The starting design is a 73-residue minibinder that lays two helices against calmodulin-lysine N-methyltransferase from Brassicales.

Target sequence, possibly one domain of the enzyme: MDPTSSSSSALRWKILRQALLRRSDSQSQTETKRISRKATQGFNLIPCQVVDSSPQSDKSREASVCYTLPITGSPKLYLTQRVDNCSDLNDFEISNRYNIDNTGLVCQWPSEEVLAYFCKSQPERFRGKRVIELGSGYGLAGLVIAAATEASEVVISDGNPQVVNYIKRNIETNSMAFGGTSVKAMELHWNQHQLSELTNTFDIIVASDCTFFKEFHKDLARTIKMLLKAKKASEALFFSPKRGDSLEKFMKEIKDIGLHYILTENYDAQVWKRHETLVKGDEAWPNYDKNHCYPLLIQITNQI

Starting binder: VTEEELEEMREQFEQNMEEYRELYRIYERRIADGEMSEEHAAEVYGHFQDVMYDLMYEFIDLYNAVMEYRRQQ

This is the structural model for those sequences.
Amino acid sequence: MDPTSSSSSALRWKILRQALLRRSDSQSQTETKRISRKATQGFNLIPCQVVDSSPQSDKSREASVCYTLPITGSPKLYLTQRVDNCSDLNDFEISNRYNIDNTGLVCQWPSEEVLAYFCKSQPERFRGKRVIELGSGYGLAGLVIAAATEASEVVISDGNPQVVNYIKRNIETNSMAFGGTSVKAMELHWNQHQLSELTNTFDIIVASDCTFFKEFHKDLARTIKMLLKAKKASEALFFSPKRGDSLEKFMKEIKDIGLHYILTENYDAQVWKRHETLVKGDEAWPNYDKNHCYPLLIQITNQI
Amino acid sequence: VTEEELEEMREQFEQNMEEYRELYRIYERRIADGEMSEEHAAEVYGHFQDVMYDLMYEFIDLYNAVMEYRRQQ
Repeated sequence: MDPTSSSSSALRWKILRQALLRRSDSQSQTETKRISRKATQGFNLIPCQVVDSSPQSDKSREASVCYTLPITGSPKLYLTQRVDNCSDLNDFEISNRYNIDNTGLVCQWPSEEVLAYFCKSQPERFRGKRVIELGSGYGLAGLVIAAATEASEVVISDGNPQVVNYIKRNIETNSMAFGGTSVKAMELHWNQHQLSELTNTFDIIVASDCTFFKEFHKDLARTIKMLLKAKKASEALFFSPKRGDSLEKFMKEIKDIGLHYILTENYDAQVWKRHETLVKGDEAWPNYDKNHCYPLLIQITNQI
Repeated sequence: VTEEELEEMREQFEQNMEEYRELYRIYERRIADGEMSEEHAAEVYGHFQDVMYDLMYEFIDLYNAVMEYRRQQ
């Protein structure tokens, strides 16, 4: 990738060091034990706030984030996530072994919010449909589809067992929000032949930010083709930044396996407006960069 | 990509991960010692997230380079 991104990285490290080492006048240890309220960073499309960030165990800390959907009658959604940012090489190597994105344990990725926002804005698209989310992380988009649409089934999947455990908890916590929609967690590896039971079963596949590991592109493309119903109306909706040539190479794999795609840059007026603000410089997301941060929409369909 | 280029990428990534861990330990200690307000802690956490994006990008580049090297062997 472009060496100029390293210059932007140096600035972000400087900002972190300066903020961390700045003196602060916190006077109460009781008040300082409270984990700060942190909104999900990114496009700020779905209002949210931290509601429970107290440590739950000696080894790790978790936070509960409450998302408020701006839809009449839609319930609030509560997602538990890790707040421990101490990733190590083992966490990244687990992603390599399981052919999945283990970075989902690190944070809520901004592309997942965009996917969730897009889907809740088009509820008729999901009515009566069987939906699967791939590489879901904590499951925000799948949970939003289940709560905000009349999908018949939503499967929320990831290949990382630790992520799947969070998905299961988040489904259980929000079970009253889904109405008649069946919601399930699934451990799903893109290189598994055991997908035969799922072949041709889903009307809609959704995913965010799943294309940056080039090694996984062929397996991901095969997974899409295998899972998607062989119908003209069936579709996969992927939200992914370009990240150099990673997205382009993924789209080539989609074409090579006999699927059709349409790439859209401006798919929602509010998302685009937010992007334009961020490009001009926004304190909420310093050093925003379109290539790495702005998800493009890739709509994937069968050709016939 | 050459074996030397891979080793440089690995060393750079490992150095950055070690600095991240060191800064995060300082962050946790300052919170435990009551040295940060809730608002200050939230600000710093956001900056950790920004840097974690950079680290993941570096890891992605390293992983892709390793796979390319293996294909050439």

Near the loop joining its helices, the binder surrounds a target helix bearing Trp13, Leu16 and Leu20, with salt bridges to target Arg12, Arg17 and Arg22. Its second helix continues across an aromatic target surface formed by Phe92, Trp109, Phe212 and Phe213.

All structures and outcomes here are computed predictions, judged at the interface, rather than measurements. Each step is compared with the baseline, the best design so far.

## Step 1: positions 20, 24 and 60

Tyr20 to His, Tyr24 to Glu and Ile60 to Phe: a worse binder, by prediction. In the first helix, His20 keeps target Trp13 but trades Asn85 for Leu89, while Glu24 loses target Cys86 and a hydrogen bond to the Val83 backbone. The larger Phe60 additionally reaches target Thr103 and Trp109. Losing the tyrosines may outweigh that gain, and the baseline stands.

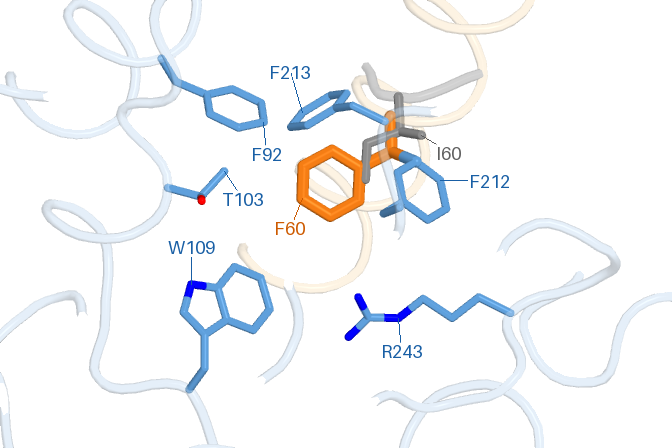
Ile60 to Phe, with the old side chain gray, the new one orange and target residues, including Trp109, Phe212 and Phe213, blue. Here and below, any dashes link polar atoms that lie close in one sampled model; the description keeps to bonds found in a majority of the models.

## Step 2: positions 47 and 56

In the variant with His47 to Trp and Met56 to Thr, predicted recognition of the target is essentially intact. Trp47, in the second helix, retains target Ile15 and Leu16 and adds Arg12 and Thr32. The shorter Thr56 no longer reaches target Thr103. A gain and a loss may cancel, or both may be small. Neither replacement is kept.

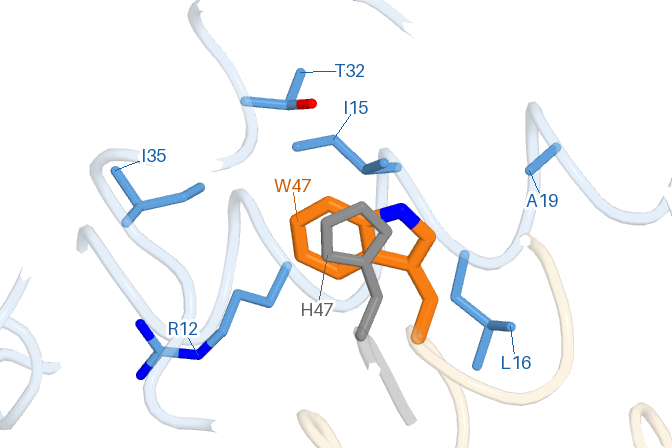
His47 to Trp beside target Arg12, Ile15, Leu16 and Thr32.

## Step 3: positions 47, 49 and 57

The variant with His47 to Trp, Gln49 to Arg and Tyr57 to Phe is predicted to bind the target far better. Trp47 spans from target Ile15 and Leu16 to Pro286 in a loop, plausibly burying more nonpolar surface than histidine can. Phe57, lacking the hydroxyl, moves from target His292 to Trp109 and Arg243. Position 49 only grazes the target with either side chain. All three enter the baseline and share the credit.

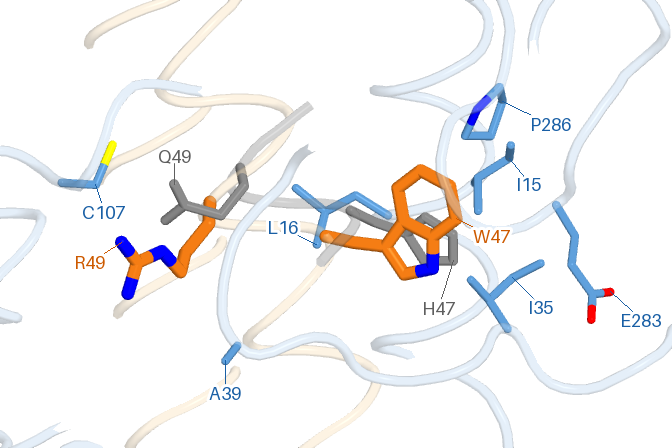
His47 to Trp and Gln49 to Arg, with target Ile15, Leu16, Ala39 and Pro286.

## Step 4: positions 39, 43 and 55

For Glu39 to Asp, Glu43 to Trp and Leu55 to His, predicted binding is much lower. The binder can no longer be placed reliably, so only the old contacts offer clues. Glu43 pairs with target Arg22 and Leu55 rests against target Trp13, whereas Glu39 has no steady partner. A polar histidine may suit the Trp13 surface poorly, and tryptophan cannot form the salt bridge. The baseline is retained.

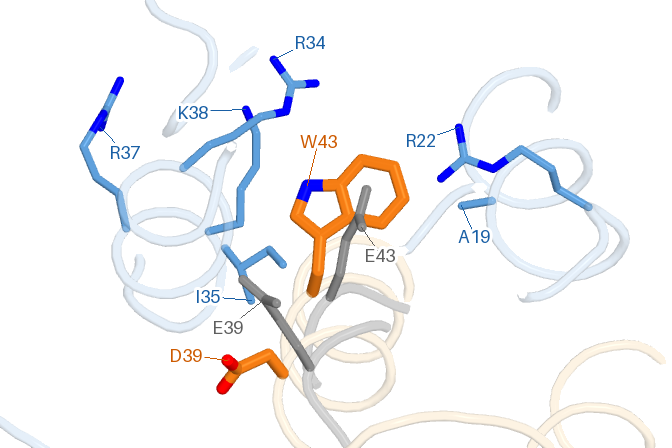
Glu43 to Trp and Glu39 to Asp, with target Ala19, Arg22 and Ile35.

## Step 5: positions 59 and 64

Incorporating Phe59 to Glu and Asn64 to Asp is expected to reduce affinity sharply. In the baseline, Phe59 lies against target Phe92 and Phe213, and Asn64 hydrogen-bonds to the backbone of target Phe212 and Lys214. These contacts vanish as the binder shifts, bringing Glu59 to target Phe212 and His292 and Asp64 to target Asn287. Charge is probably costly to bury here, and aspartate lacks asparagine's hydrogen-bond donor. Both are discarded.

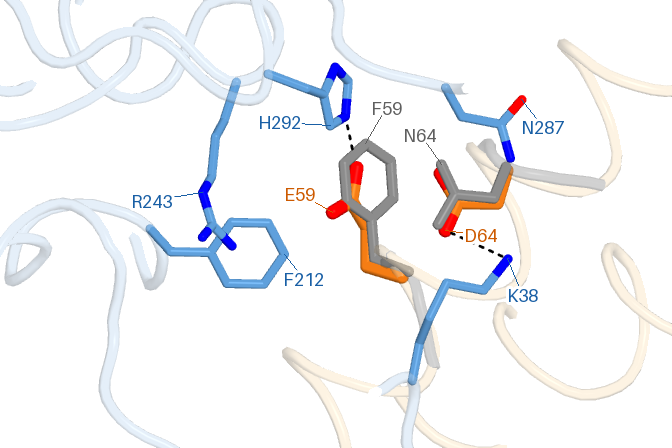
Phe59 to Glu and Asn64 to Asp near target Phe212, Asn287 and His292, with the old binder laid onto the new pose.

## Step 6: positions 20, 39 and 64

Tyr20 to Arg, Glu39 to Lys and Asn64 to Val: a far worse predicted binder. No dependable arrangement of the complex emerges. The baseline's Tyr20 touches target Trp13 and Leu89 and hydrogen-bonds to Asn85, a setting that may not suit a flexible, charged arginine. Valine cannot reproduce the side-chain hydrogen bonds of Asn64. Both helices may therefore lose an anchor, and nothing is carried forward.

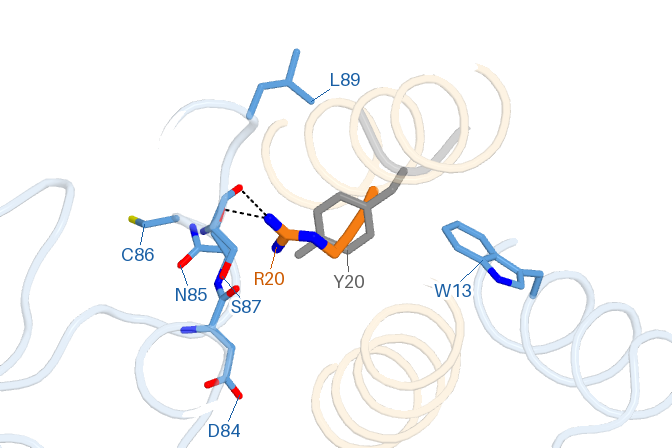
Tyr20 to Arg among target Trp13, Asn85 and Leu89.

## Step 7: positions 28 and 47

In the variant with Glu28 to Leu and Trp47 to His, modelled recognition is poorer. Neither side chain at position 28 engages the target consistently. His47 still meets target Ile15 and Leu16 but falls short of Pro286. This suggests that the larger ring matters, although an indirect effect of Leu28 is not excluded. The baseline keeps Glu28 and Trp47.

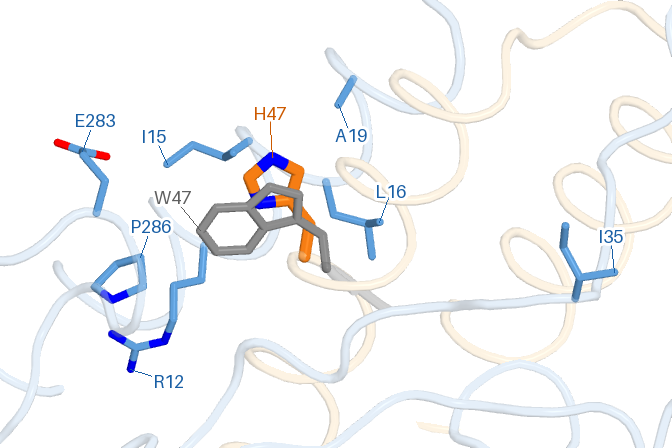
Trp47 to His beside target Ile15, Leu16 and Pro286.

## Step 8: positions 45 and 53

The variant with Tyr45 to Leu and Tyr53 to Gln is predicted to bind the target better. Leu45 gives up a hydrogen bond to the target's Val83 backbone. Position 53 leaves target Gln41, Cys107, Gln108 and Trp109, and its new amide hydrogen-bonds to Trp285 and Asn287. The binder shifts, and its Asp50 meets that same loop while Phe57 moves to target His292. Closer engagement of the loop probably repays the losses. Both replacements join the baseline.

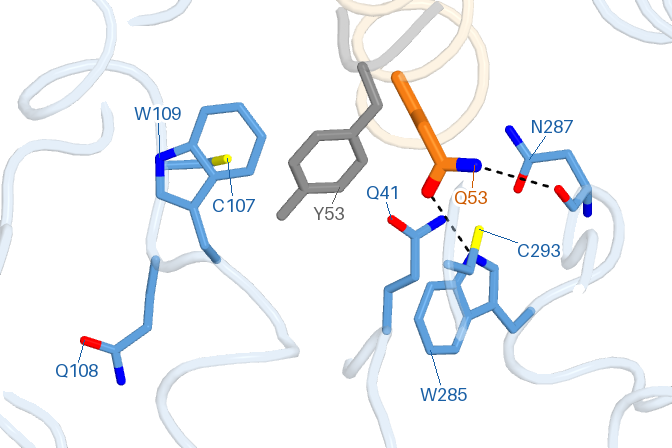
Tyr53 to Gln, with target Gln41, Trp109, Trp285 and Asn287.

## Step 9: positions 23 and 26

For Leu23 to Tyr and Ile26 to Leu, computed binding is much lower. Leu23 nestles among target Trp13, Leu16, Arg17 and Leu20, and tyrosine loses Leu16 from this set. Position 26 touches target Leu20 either way, while binder Asn16 parts from target Trp13. The bulkier ring may disturb the close fit between helices, though the contacts only partly explain so large a drop. Neither is adopted.

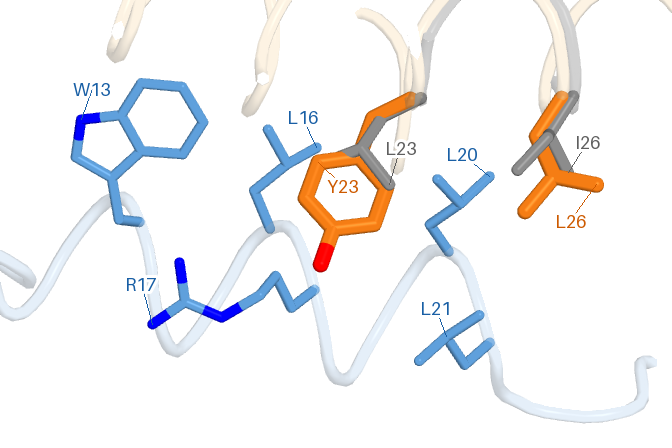
Leu23 to Tyr and Ile26 to Leu along target Trp13, Leu16, Arg17 and Leu20.

## Step 10: positions 43 and 45

Incorporating Glu43 to Arg and Leu45 to Ile is predicted to reduce affinity greatly. Reversing the charge removes the salt bridge to target Arg22, while position 45 remains at the fringe of the interface. The binder moves, and its Tyr20 loses target Trp13 and the hydrogen bond to Asn85. The broken charge pair may contribute, as may isoleucine, whose branching near the backbone suits helices less well. The baseline stands.

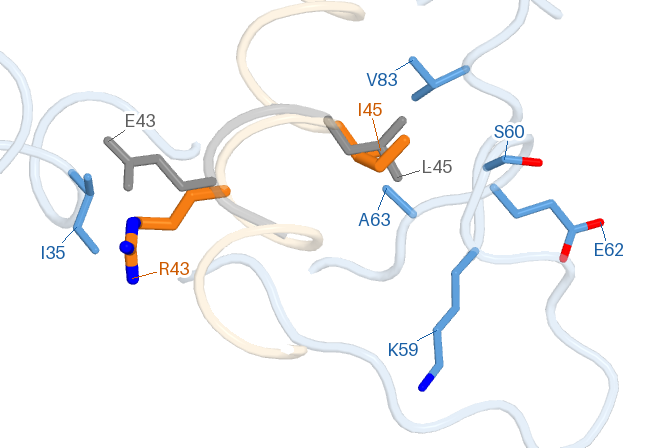
Glu43 to Arg and Leu45 to Ile with target Ile35 and Val83, the old binder superimposed on the new pose.

## Step 11: positions 35 and 49

Glu35 to Ser and Arg49 to Thr: a weaker binder in the prediction. Position 35, in the binder's loop, only brushes target Ser24 before and after. Arg49 skims target residues 38 to 41, whereas Thr49 settles against Arg37. Binder Gln53 also loses hydrogen bonds to target Trp285 and the Asn287 backbone, so the cost may be indirect. Both replacements are dropped.

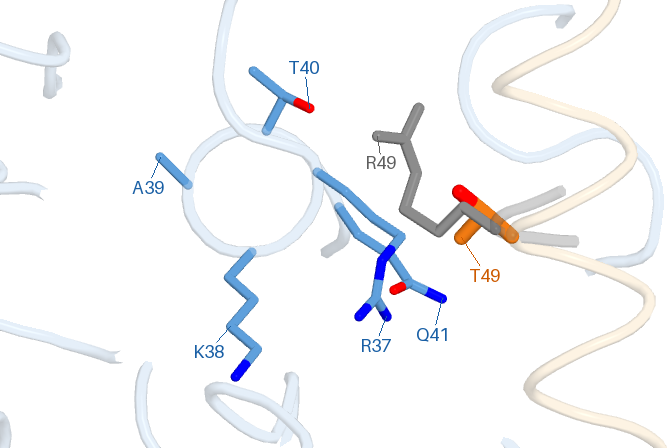
Arg49 to Thr beside target Arg37 through Gln41.

## Step 12: positions 43 and 63

In the variant with Glu43 to Arg and Tyr63 to Arg, predicted recognition is about the same. The salt bridge to target Arg22 disappears again. Arg63, however, stays against target Phe213, forms a salt bridge with Glu215, and hydrogen-bonds to Ser95 and the Ile100 backbone. Either these contacts compensate, or Arg43 costs little and is not the main cause of the drop in step 10. The baseline is unchanged.

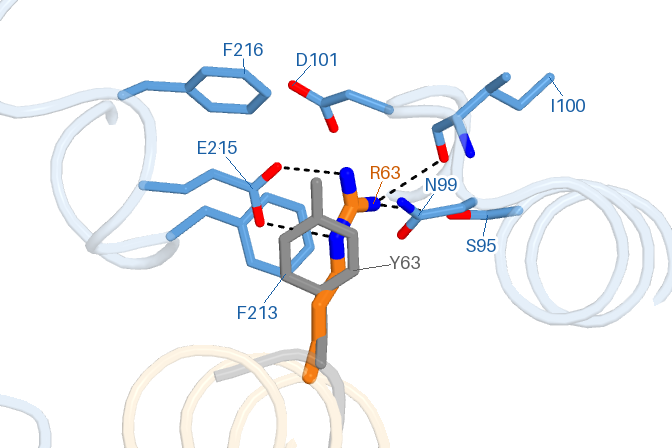
Tyr63 to Arg among target Ser95, Ile100, Phe213 and Glu215.

## Step 13: positions 30, 39 and 62

The variant with Arg30 to Tyr, Glu39 to Ile and Leu62 to Glu is expected to bind the target far worse. Arg30 hydrogen-bonds to the backbone of target Leu20 and Arg22, where a helix ends and a positive donor is well suited. Tyr30 merely leans on Leu20, and the binder shifts. Positions 39 and 62 make little or no contact, so the lost bonds are the likeliest cause. None is kept.

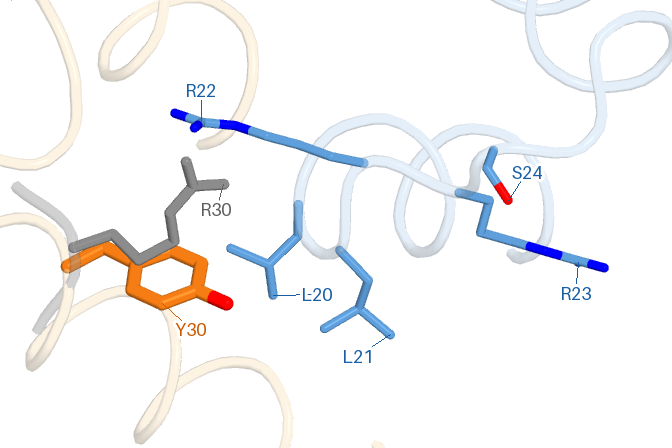
Arg30 to Tyr beside target Leu20 through Ser24.

## Step 14: positions 21 and 56

For Arg21 to Gln and Met56 to Asn, predicted binding is steady. Gln21 touches target Asp88 but gives up Leu89, a hydrogen bond to Asn90 and a salt bridge with Glu93. Asn56 hardly reaches target Phe92, Cys107 and Trp109, which methionine contacts. The contacts do not explain why these losses are tolerated. The baseline remains.

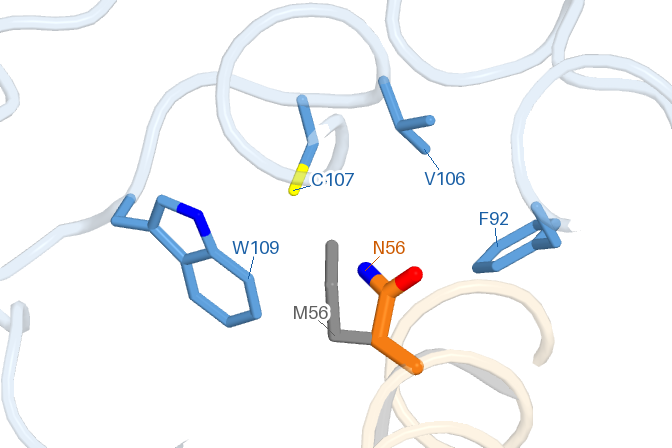
Met56 to Asn, with target Phe92, Val106, Cys107 and Trp109.

## Step 15: positions 45 and 50

Incorporating Leu45 to Ser and Asp50 to Val is predicted to boost affinity. Ser45 gives up only a glancing contact with target Asn85. Val50 loses a hydrogen bond to target Gln41, keeps its backbone bond to Asn287, and fits against Arg12, Pro286 and Asn287. A compact nonpolar group is plausibly easier to bury here than a carboxylate, although the two replacements are not tested separately. Both are carried forward.

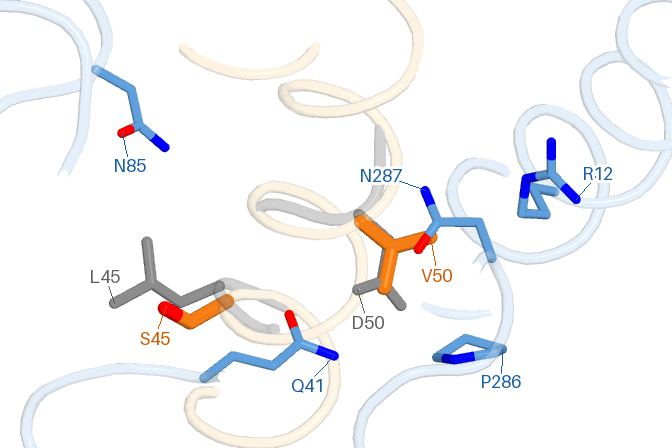
Asp50 to Val and Leu45 to Ser, with target Arg12, Asn85, Pro286 and Asn287.

## What the predictions favor

The best design overall comes from step 15: VTEEELEEMREQFEQNMEEYRELYRIYERRIADGEMSEEHAAEVSGWFRVVMQDLMFEFIDLYNAVMEYRRQQ

It differs from the start by Ser45, Trp47, Arg49, Val50, Gln53 and Phe57, all in the second helix. Its interface is confidently modelled, and it is predicted to bind far better than the starting design.

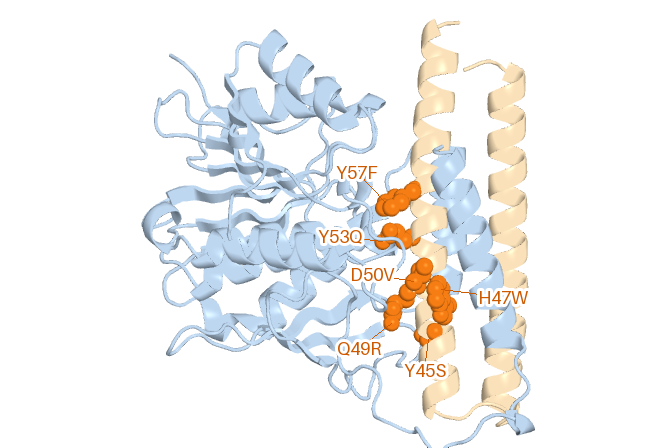
The final complex, with the target pale blue, the binder pale orange and the side chains that differ from the start as orange spheres.

The predictions favor a binder that holds the target's Trp13 helix and aromatic surface while also engaging the loop from Trp285 to Asn287. For that loop, they favor a large aromatic at binder position 47, a compact nonpolar residue at 50 and a hydrogen-bonding amide at 53, accompanied by Ser45, Arg49 and Phe57. These preferences are inferred from replacements made in groups.

Along the target helix, the favored binder residues are Tyr20, leucines at 23 and 55, and Arg30 to bond with the backbone. At the aromatic surface they are a hydrophobic Phe59 and a hydrogen-bonding Asn64. Binder positions 21, 56 and 63 appear more tolerant, and the value of the Glu43 salt bridge is unresolved. The predictions argue against charge at 20 or 59, extra bulk at 23, polarity at 55, and removing the hydrogen-bond donors at 30 and 64.